Side-chain replacements in a minibinder against a PaaI family thioesterase

The target is a PaaI family thioesterase from Methanomicrobiales.

Target sequence: MTSYLDRLRAEGEGANPFFAMTGTKVVRMDGGVGELSVEVGSGFCNGEGWVQGGLYAALADEAIVLAIYQTLGEDETIATITESTSFLRGVNAGSLRAVGRVVKRGRRVIFGEGQVFDGDGKLCTITTASYAVSTR

Starting binder sequence: SNDLEIEYIVEEEEGETTYTFIFTFIDKDGNKVRSYEALLLFNDDDEPLDEEDIEDFLEGVEYILKRLGFSSEEILKRILKEVREVLEEYLN

Co-folded model of the target and the binder:
């Protein structure tokens, strides 16, 4: 059975349709860290010209999931239960970098945190999330 | 935030139990200004809830509440004690 991380290593970003669609690149998926980057332009913006708020949450979730898969057993899978995002700074364009990590790996629930930074390294969002663990 | 209120819902269906804890942040005027929900799901038929599950859950919830800006250690201890008591009642 090929794990999600193994597929990403072998196939690149094409293993995740969301990464392929958005041009998101995996920067890191080891050491308990998931890190992603993406270049955003007008196609990611809302009607007021700011990057759509949901993109930050999606990037953070994907980054946290990369970290989680480093801790999962071969027969374990996850499903998102809750996510909460604090929007501290918006951008119109440029580079975004998402970093995710596991806060607490319990038997039944995993707690994670993700942060998204702009191209100058300024914090844009903080996402906290929880995921249910089940066996296939 | 000046205070936290807690509510919980227990749902049981086909051997699956879900606890939903709702934490409501209260400002100095008594207004509800934010909420956070934490869920704990388990199936009694497969792996019943135990003390380690409760401790893991409390650690995660504590981290998130602090991250959402709640800094009063006294109130946080009270809230976490309430969560523990609700879940430990299940064990009895």
């Amino acid at each position: 059975m090929t794990s999600y991380l193994d597929r990403l290593r072998a196939e690149g970003e094409g293993a995740n349709p969301f990464f392929a669609m958005t041009g998101t690149k995996v920067v890191r998926m080891d050491g308990g860290v998931g890190e992603l980057s993406v270049e955003v332009g007008s196609g990611f913006c809302n009607g007021e010209g700011w990057v759509q708020g949901g993109l930050y949450a999606a990037l953070a979730d994907e980054a946290i999931v990369l970290a989680i898969y480093q801790t999962l057993g071969e027969d374990e899978t996850i499903a998102t239960i809750t996510e909460s995002t604090s929007f501290l700074r918006g951008v119109n364009a440029g580079s975004l970098r998402a970093v995710g990590r596991v806060v607490k790996r319990g038997r039944r629930v995993i707690f994670g945190e993700g942060q998204v930074f702009d191209g100058d390294g300024k914090l844009c969002t903080i996402t906290t999330a929880s995921y249910a663990v089940s066996t296939r | 935030s000046n205070d936290l209120e807690i509510e919980y819902i227990v749902e049981e269906e086909e051997g699956e139990t879900t606890y939903t804890f709702i934490f409501t942040f209260i400002d100095k005027d008594g207004n509800k200004v934010r909420s956070y929900e934490a869920l704990l799901l388990f199936n009694d038929d497969d792996e019943p809830l135990d003390e380690e599950d409760i401790e893991d859950f409390l650690e995660g919830v504590e981290y998130i509440l602090k991250r959402l800006g709640f800094s009063s250690e006294e109130i946080l201890k009270r809230i976490l004690k309430e969560v523990r008591e609700v879940l430990e009642e299940y064990l009895n």

Every structure and binding outcome described here is a computed prediction, not a measurement.

Variant 1. The starting binder takes three replacements: L to Y at position 39, D to W at position 53 and I to L at position 64. In its third strand, L39 rests against target I81. In its first helix, D53 forms salt bridges with target R107 and R108, and I64 lies against target F111 and T128. The variant ranks far lower than the start, which remains the running best. No reliable bound arrangement emerges. Trading a carboxylate beside the arginines for a bulky indole is a plausible cause, but the three effects cannot be separated.

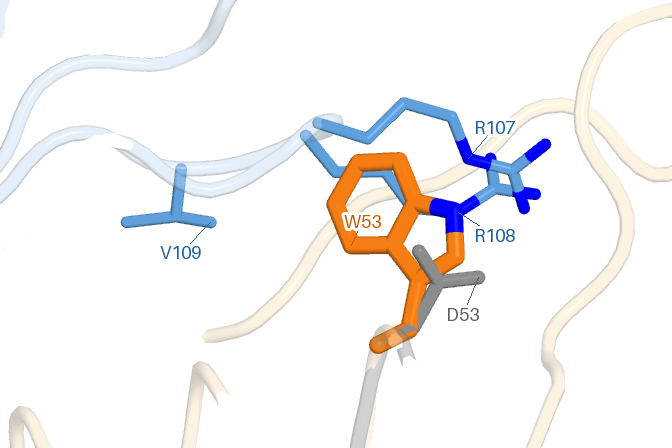
D to W at binder position 53, overlaid on the earlier design's pose near target R107, R108 and V109, with the old side chain gray, the new one orange and target residues blue. Each close-up shows one of several predicted models, with close polar atoms joined by dashes; the text counts only contacts that most of the models share.

Variant 2. The replacements are L to T at position 39 and L to Q at position 49. Binder L39 contacts target I81, while L49, in the loop before the first helix, only grazes target R108. The modelled interaction gets much weaker, and the binder cannot be placed with confidence. Both leucines give way to polar residues, so lost hydrophobic packing, against the target or within the binder, may be responsible.

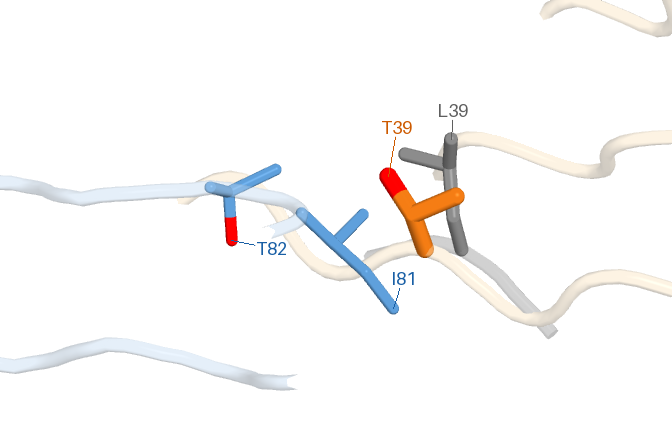
L to T at binder position 39, with target I81 and T82.

Variant 3. This variant combines P to M at position 48, E to H at position 59 and R to Q at position 67. Binder P48 makes backbone hydrogen bonds from the loop to target R107 and R108. On the helix, E59 pairs with target K104, and R67 pairs with target E113 while lying against I126 and T128. The variant comes out behind in the prediction, and its contacts are uncertain. Removing complementary charges and freeing a loop that proline restrains could each contribute.

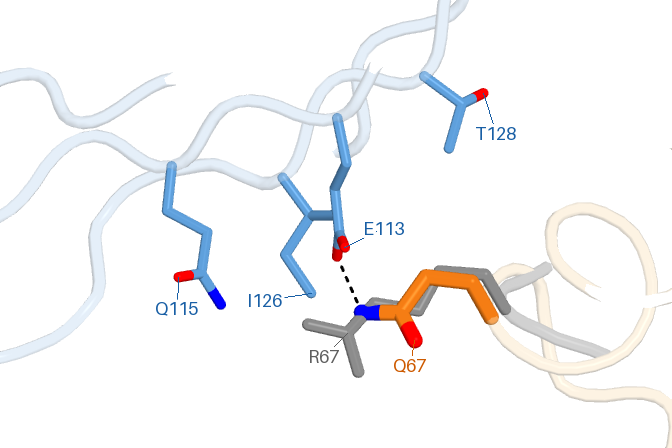
R to Q at binder position 67, with target E113, Q115, I126 and T128.

Variant 4. The binder loop takes E to L at position 47 and L to K at position 49. E47 has a salt bridge to target R107 and a backbone hydrogen bond to target R108, which L49 brushes. The result ranks far below the running best, with no dependable placement on the target. A likely reason is electrostatic: the loop loses an acid and gains a base beside the target's arginines.

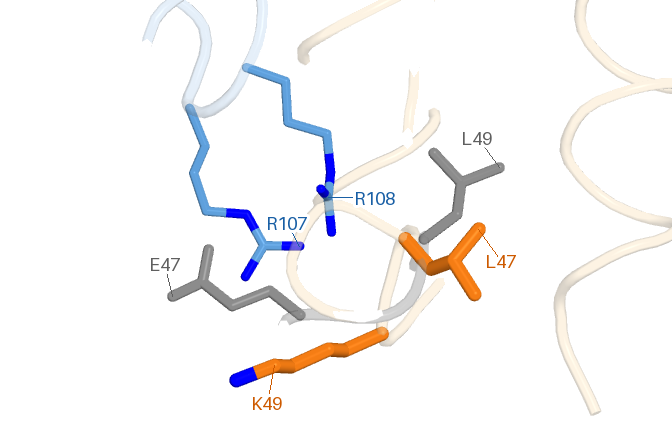
E to L at binder position 47 and L to K at position 49, overlaid on the earlier design's pose near target R107 and R108.

Variant 5. The single replacement is Y to E at position 36, where the binder's third strand makes glancing contact with target F111. The ranking is essentially unchanged, and the start remains the running best. E36 gains a hydrogen bond to target S84, but binder E47 loses its salt bridge to target R107, and binder V61 and R67 lose packing against target F111 and E113, respectively. The gain and the losses may roughly cancel.

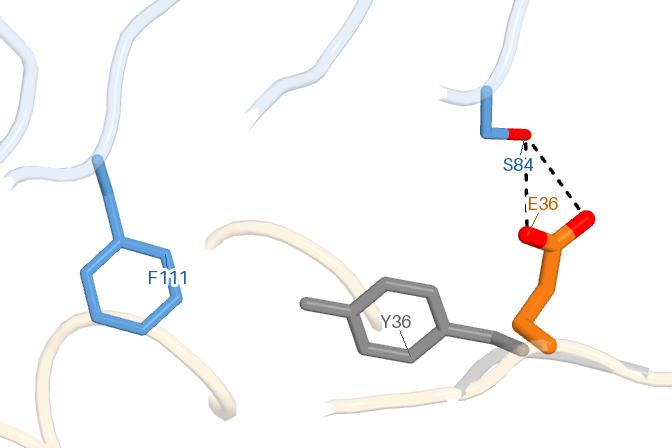
Y to E at binder position 36, with target S84 and F111.

Variant 6. The loop takes E to D at position 47 and D to V at position 50. Both original acids form salt bridges with target R107, and E47 also makes a backbone hydrogen bond to target R108. This variant ranks higher and becomes the running best. D47 keeps the backbone bond and pairs with both arginines, whereas V50 hardly reaches them. Binder L41 now meets target I81, and binder D56 bonds to the backbone of target R107, although binder P48, Y63 and R67 lose some contact. The shorter acid may position its charge better, but its effect is not isolated from that of V50.

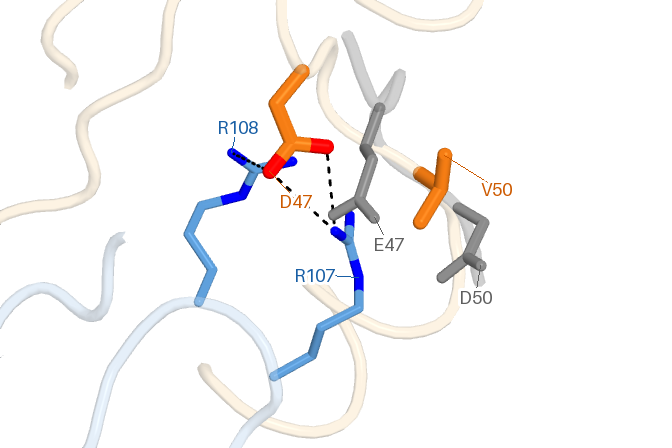
E to D at binder position 47 and D to V at position 50, with target R107 and R108.

Variant 7. Here the replacement is L to D at position 41, a third-strand site that rests against target I81. The prediction comes out about level, so the running best stays. D41 gives up that contact and only skims target R108. The contact between binder L41 and target I81 therefore seems to contribute little.

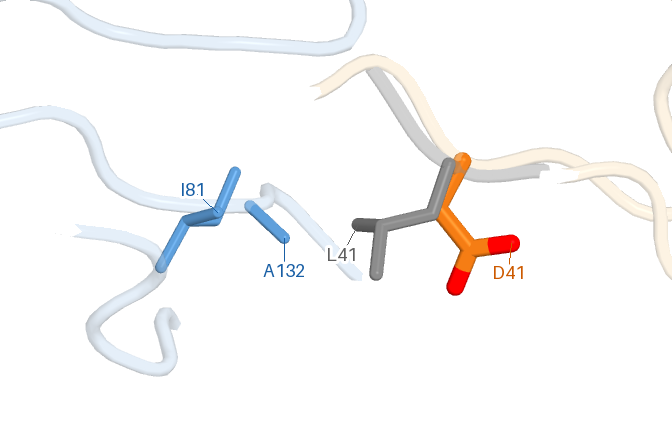
L to D at binder position 41, with target I81 and A132.

Variant 8. The first helix takes D to E at position 53. Binder D53 pairs with target R107 and R108 and lies against R108. The modelled interaction gets weaker. E53 retains the salt bridges, but its packing moves to R107. Binder D56 loses its bond to the target backbone and L41 leaves target I81, while binder Y63 and R67 recover some packing. Because charge is conserved, the result suggests that length matters: an extra methylene may disturb the fit against the target's loop.

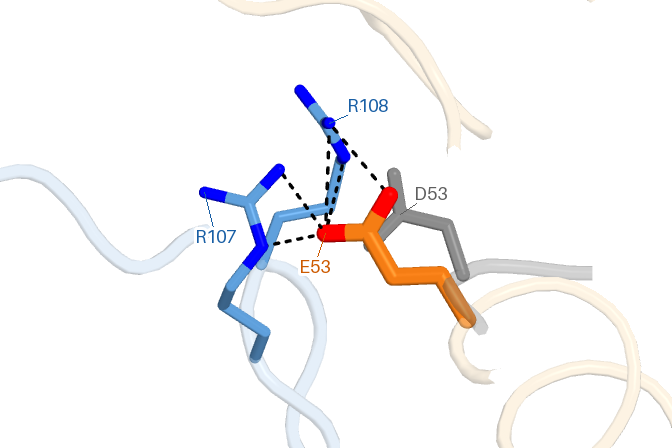
D to E at binder position 53, with target R107 and R108.

Variant 9. The replacements are L to W at position 40 and D to Q at position 53. Binder L40, in the third strand, lightly touches target R108 and V109, while D53 pairs with target R107 and R108. The variant falls far behind in the prediction, and no trustworthy complex forms. Neutral glutamine cannot make the salt bridges, which fits a preference for aspartate here, although the large tryptophan may also interfere.

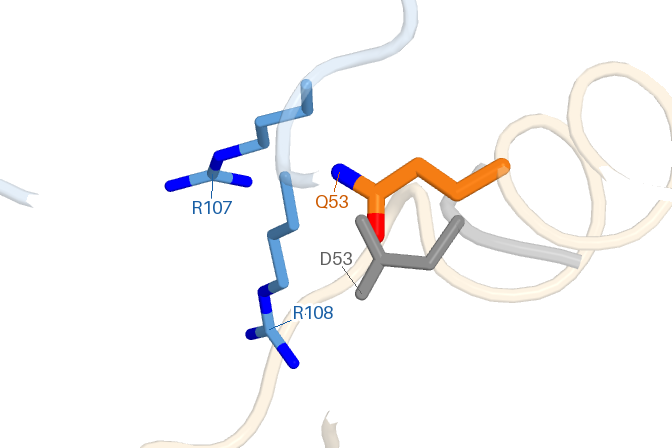
D to Q at binder position 53, with target R107 and R108.

Variant 10. This variant has L to Y at position 40 and D to V at position 56. Binder L40 grazes target R108 and V109. On the helix, D56 lies against target K104 and G106, forms a salt bridge with K104 and bonds to the backbone of target R107. The variant ranks lower. Y40 makes fuller contact with R108 and V109, and V56 keeps the packing of D56 but loses its polar interactions. Other contacts shift too, including the loss of a hydrogen bond from binder R34 to target S86. The added packing probably cannot make up for the lost polar contacts.

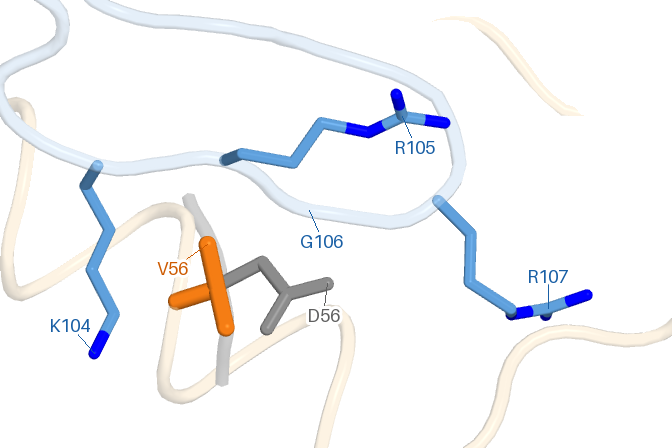
D to V at binder position 56, with target K104, R105, G106 and R107.

Variant 11. The single replacement is G to A at position 60, where the binder's first helix just touches target K104 and F111. The modelled interaction becomes far weaker, and the binder's placement is uncertain. Alanine usually suits a helix better than glycine does, so the likely problem is space. Even a methyl group may prevent the helix from sitting close to the target's sheet.

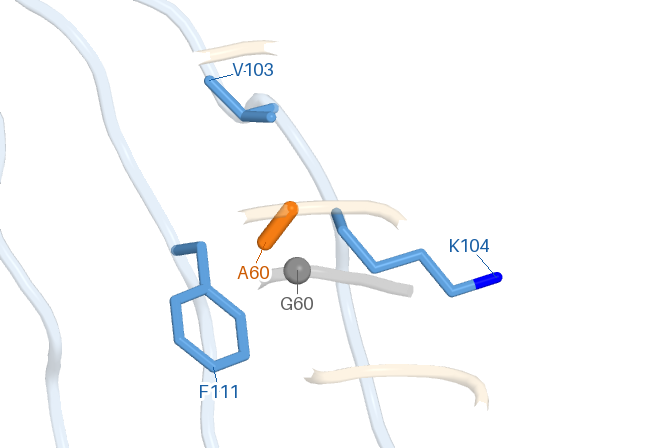
G to A at binder position 60, with target V103, K104 and F111.

Variant 12. The helix takes D to G at position 56 and R to P at position 67. Binder D56 engages target K104, G106 and the R107 backbone, while R67 pairs with target E113. The variant ranks far lower, with no reliable contacts to inspect. Each replacement removes a charged partner and introduces a residue that tends to destabilize helices, so both the interface and the fold may suffer.

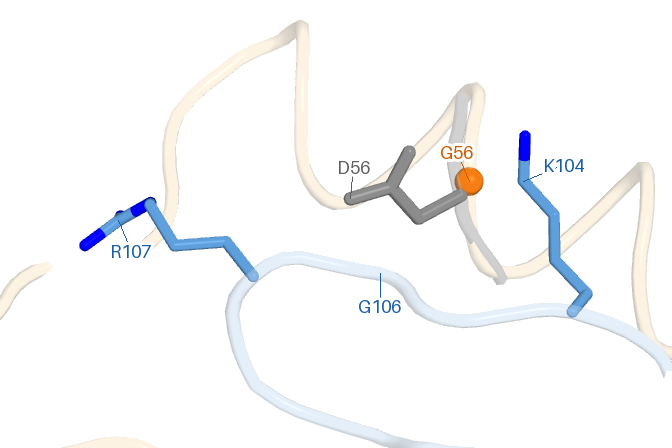
D to G at binder position 56, with target K104, G106 and R107.

Variant 13. The replacement is L to H at position 68, a first-helix site with no consistent target contact. The variant comes out ahead in the prediction and becomes the running best. H68 settles against target S84 and T128 and hydrogen bonds to target S86 and T128. Binder Y36, Y63 and R67 gain packing, while binder R34 loses its bond to S86 and V61 leaves target F111. Histidine probably suits this hydroxyl-rich patch because its ring offers both a packing surface and hydrogen bonds that leucine cannot supply.

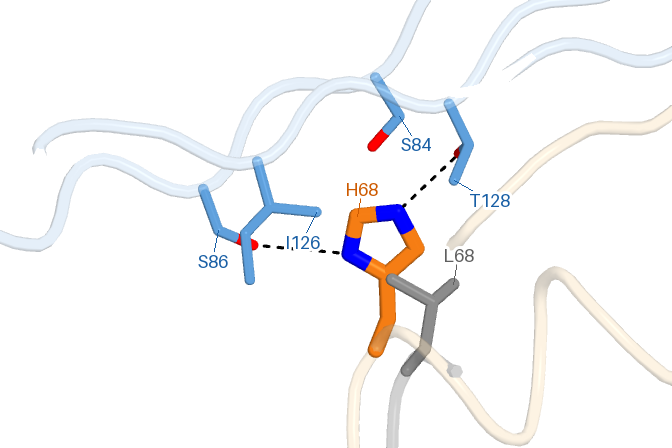
L to H at binder position 68, with target S84, S86, I126 and T128.

Variant 14. The replacements are Y to E at position 36 and Y to H at position 63. Binder Y36 now rests on target S84. On the helix, Y63 hydrogen bonds to target R101 and E113 and lies against target V103 and E113. The modelled interaction weakens. E36 only brushes target T82, while H63 keeps the V103 contact and the E113 bond but no longer reaches R101. Since E36 makes little difference in variant 5, the shorter side chain at 63 is the likelier cause, though the background differs.

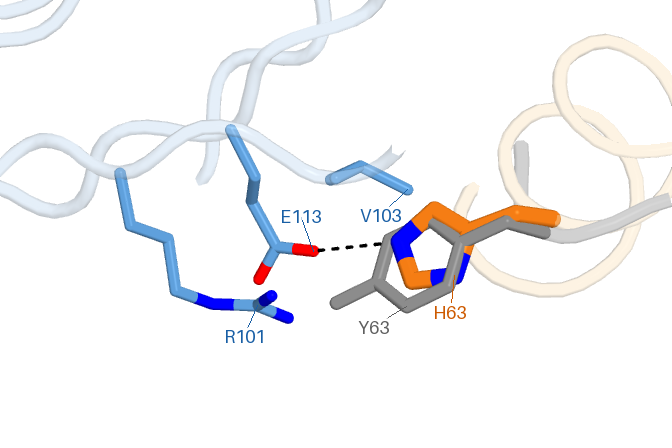
Y to H at binder position 63, with target R101, V103 and E113.

Variant 15. This variant combines S to L at position 35, Y to E at position 36 and I to V at position 64. In the binder's third strand, S35 has no lasting target contact and Y36 meets target S84, while on the helix I64 contacts target F111 and T128. The variant ranks higher, and all three replacements enter the running best. L35 grazes S84, E36 makes a backbone hydrogen bond to target T82, and V64 keeps the partners of I64. The unchanged binder E37 now bonds to target T82 and S130 and lies against F111, as binder L39, L41 and F42 lose packing. The strand appears to settle differently on the target, but no single replacement can be credited.

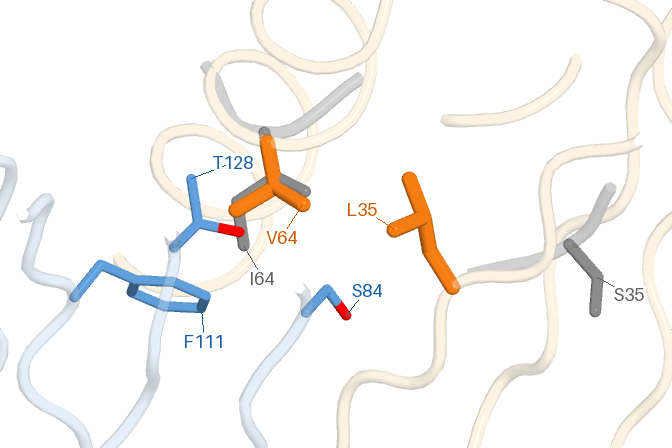
I to V at binder position 64 and S to L at position 35, with target S84, F111 and T128.

Variant 16. The replacements are F to P at position 42 and I to Q at position 75. Binder F42, in the third strand, now only skims target R108, and I75, in the second helix, has no stable target contact. The modelled interaction gets stronger, and both are carried forward. P42 still scarcely meets R108, and Q75 gains no steady partner. Elsewhere, binder L40 gains contact with target I81, while E36 loses its bond to target T82 and L49 its packing against R108. These contacts do not clearly explain the gain.

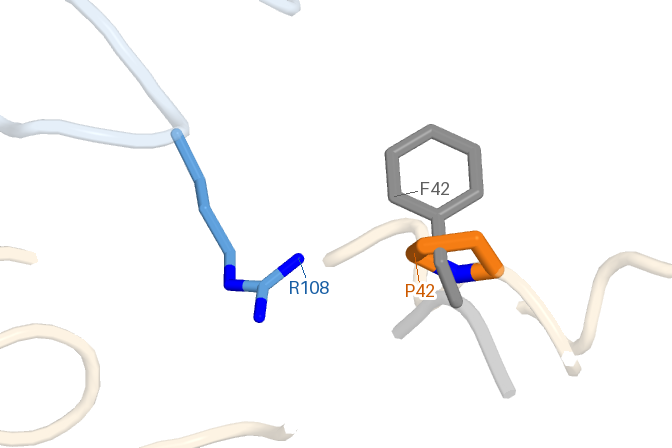
F to P at binder position 42, with target R108.

Variant 16 is the best design overall, ranking far higher than the start with a confidently predicted interface. It carries the new residues L35, E36, P42, D47, V50, V64, H68 and Q75.

Final binder sequence: SNDLEIEYIVEEEEGETTYTFIFTFIDKDGNKVRLEEALLLPNDDDDPLVEEDIEDFLEGVEYVLKRHGFSSEEQLKRILKEVREVLEEYLN

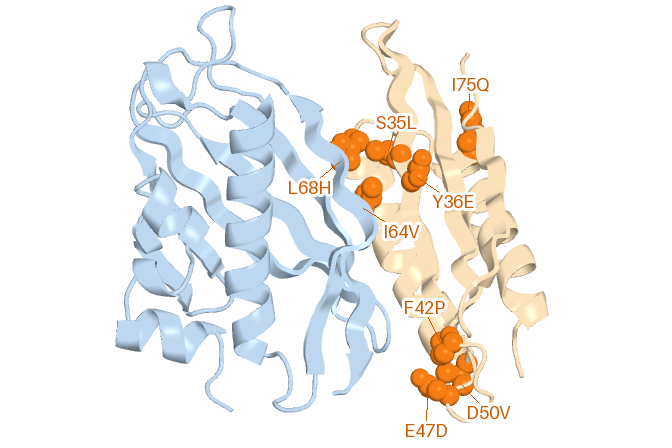
The whole final complex, with the target pale blue, the binder pale orange and side chains that differ from the start as orange spheres.

Against this target, the predictions favor acidic side chains facing its basic patch. Binder D47 and D53 pair with target R107 and R108, supported by backbone hydrogen bonds from D47 and P48, and binder D56 and E59 pair with target K104. At position 53, aspartate is favored even over glutamate.

Across the target's sheet, the predictions favor a close-fitting helix, with glycine at binder position 60 and hydrophobic F57 and V64 against target F111. Around these sit side chains that both pack and make polar contacts: binder Y63 at target R101, V103 and E113, R67 at target E113, and H68 at target S84, S86 and T128. The binder's third strand supplies E37 for target T82 and S130 and a leucine for target I81, though which leucine serves varies.

The predictions most directly disfavor a longer acid at position 53 and added bulk at 60. Combined replacements also argue, less specifically, against removing the acids at 47, 53, 56 or 59, putting a positive charge beside the target's arginines, shortening Y63, or replacing R67, especially with a helix-breaking proline.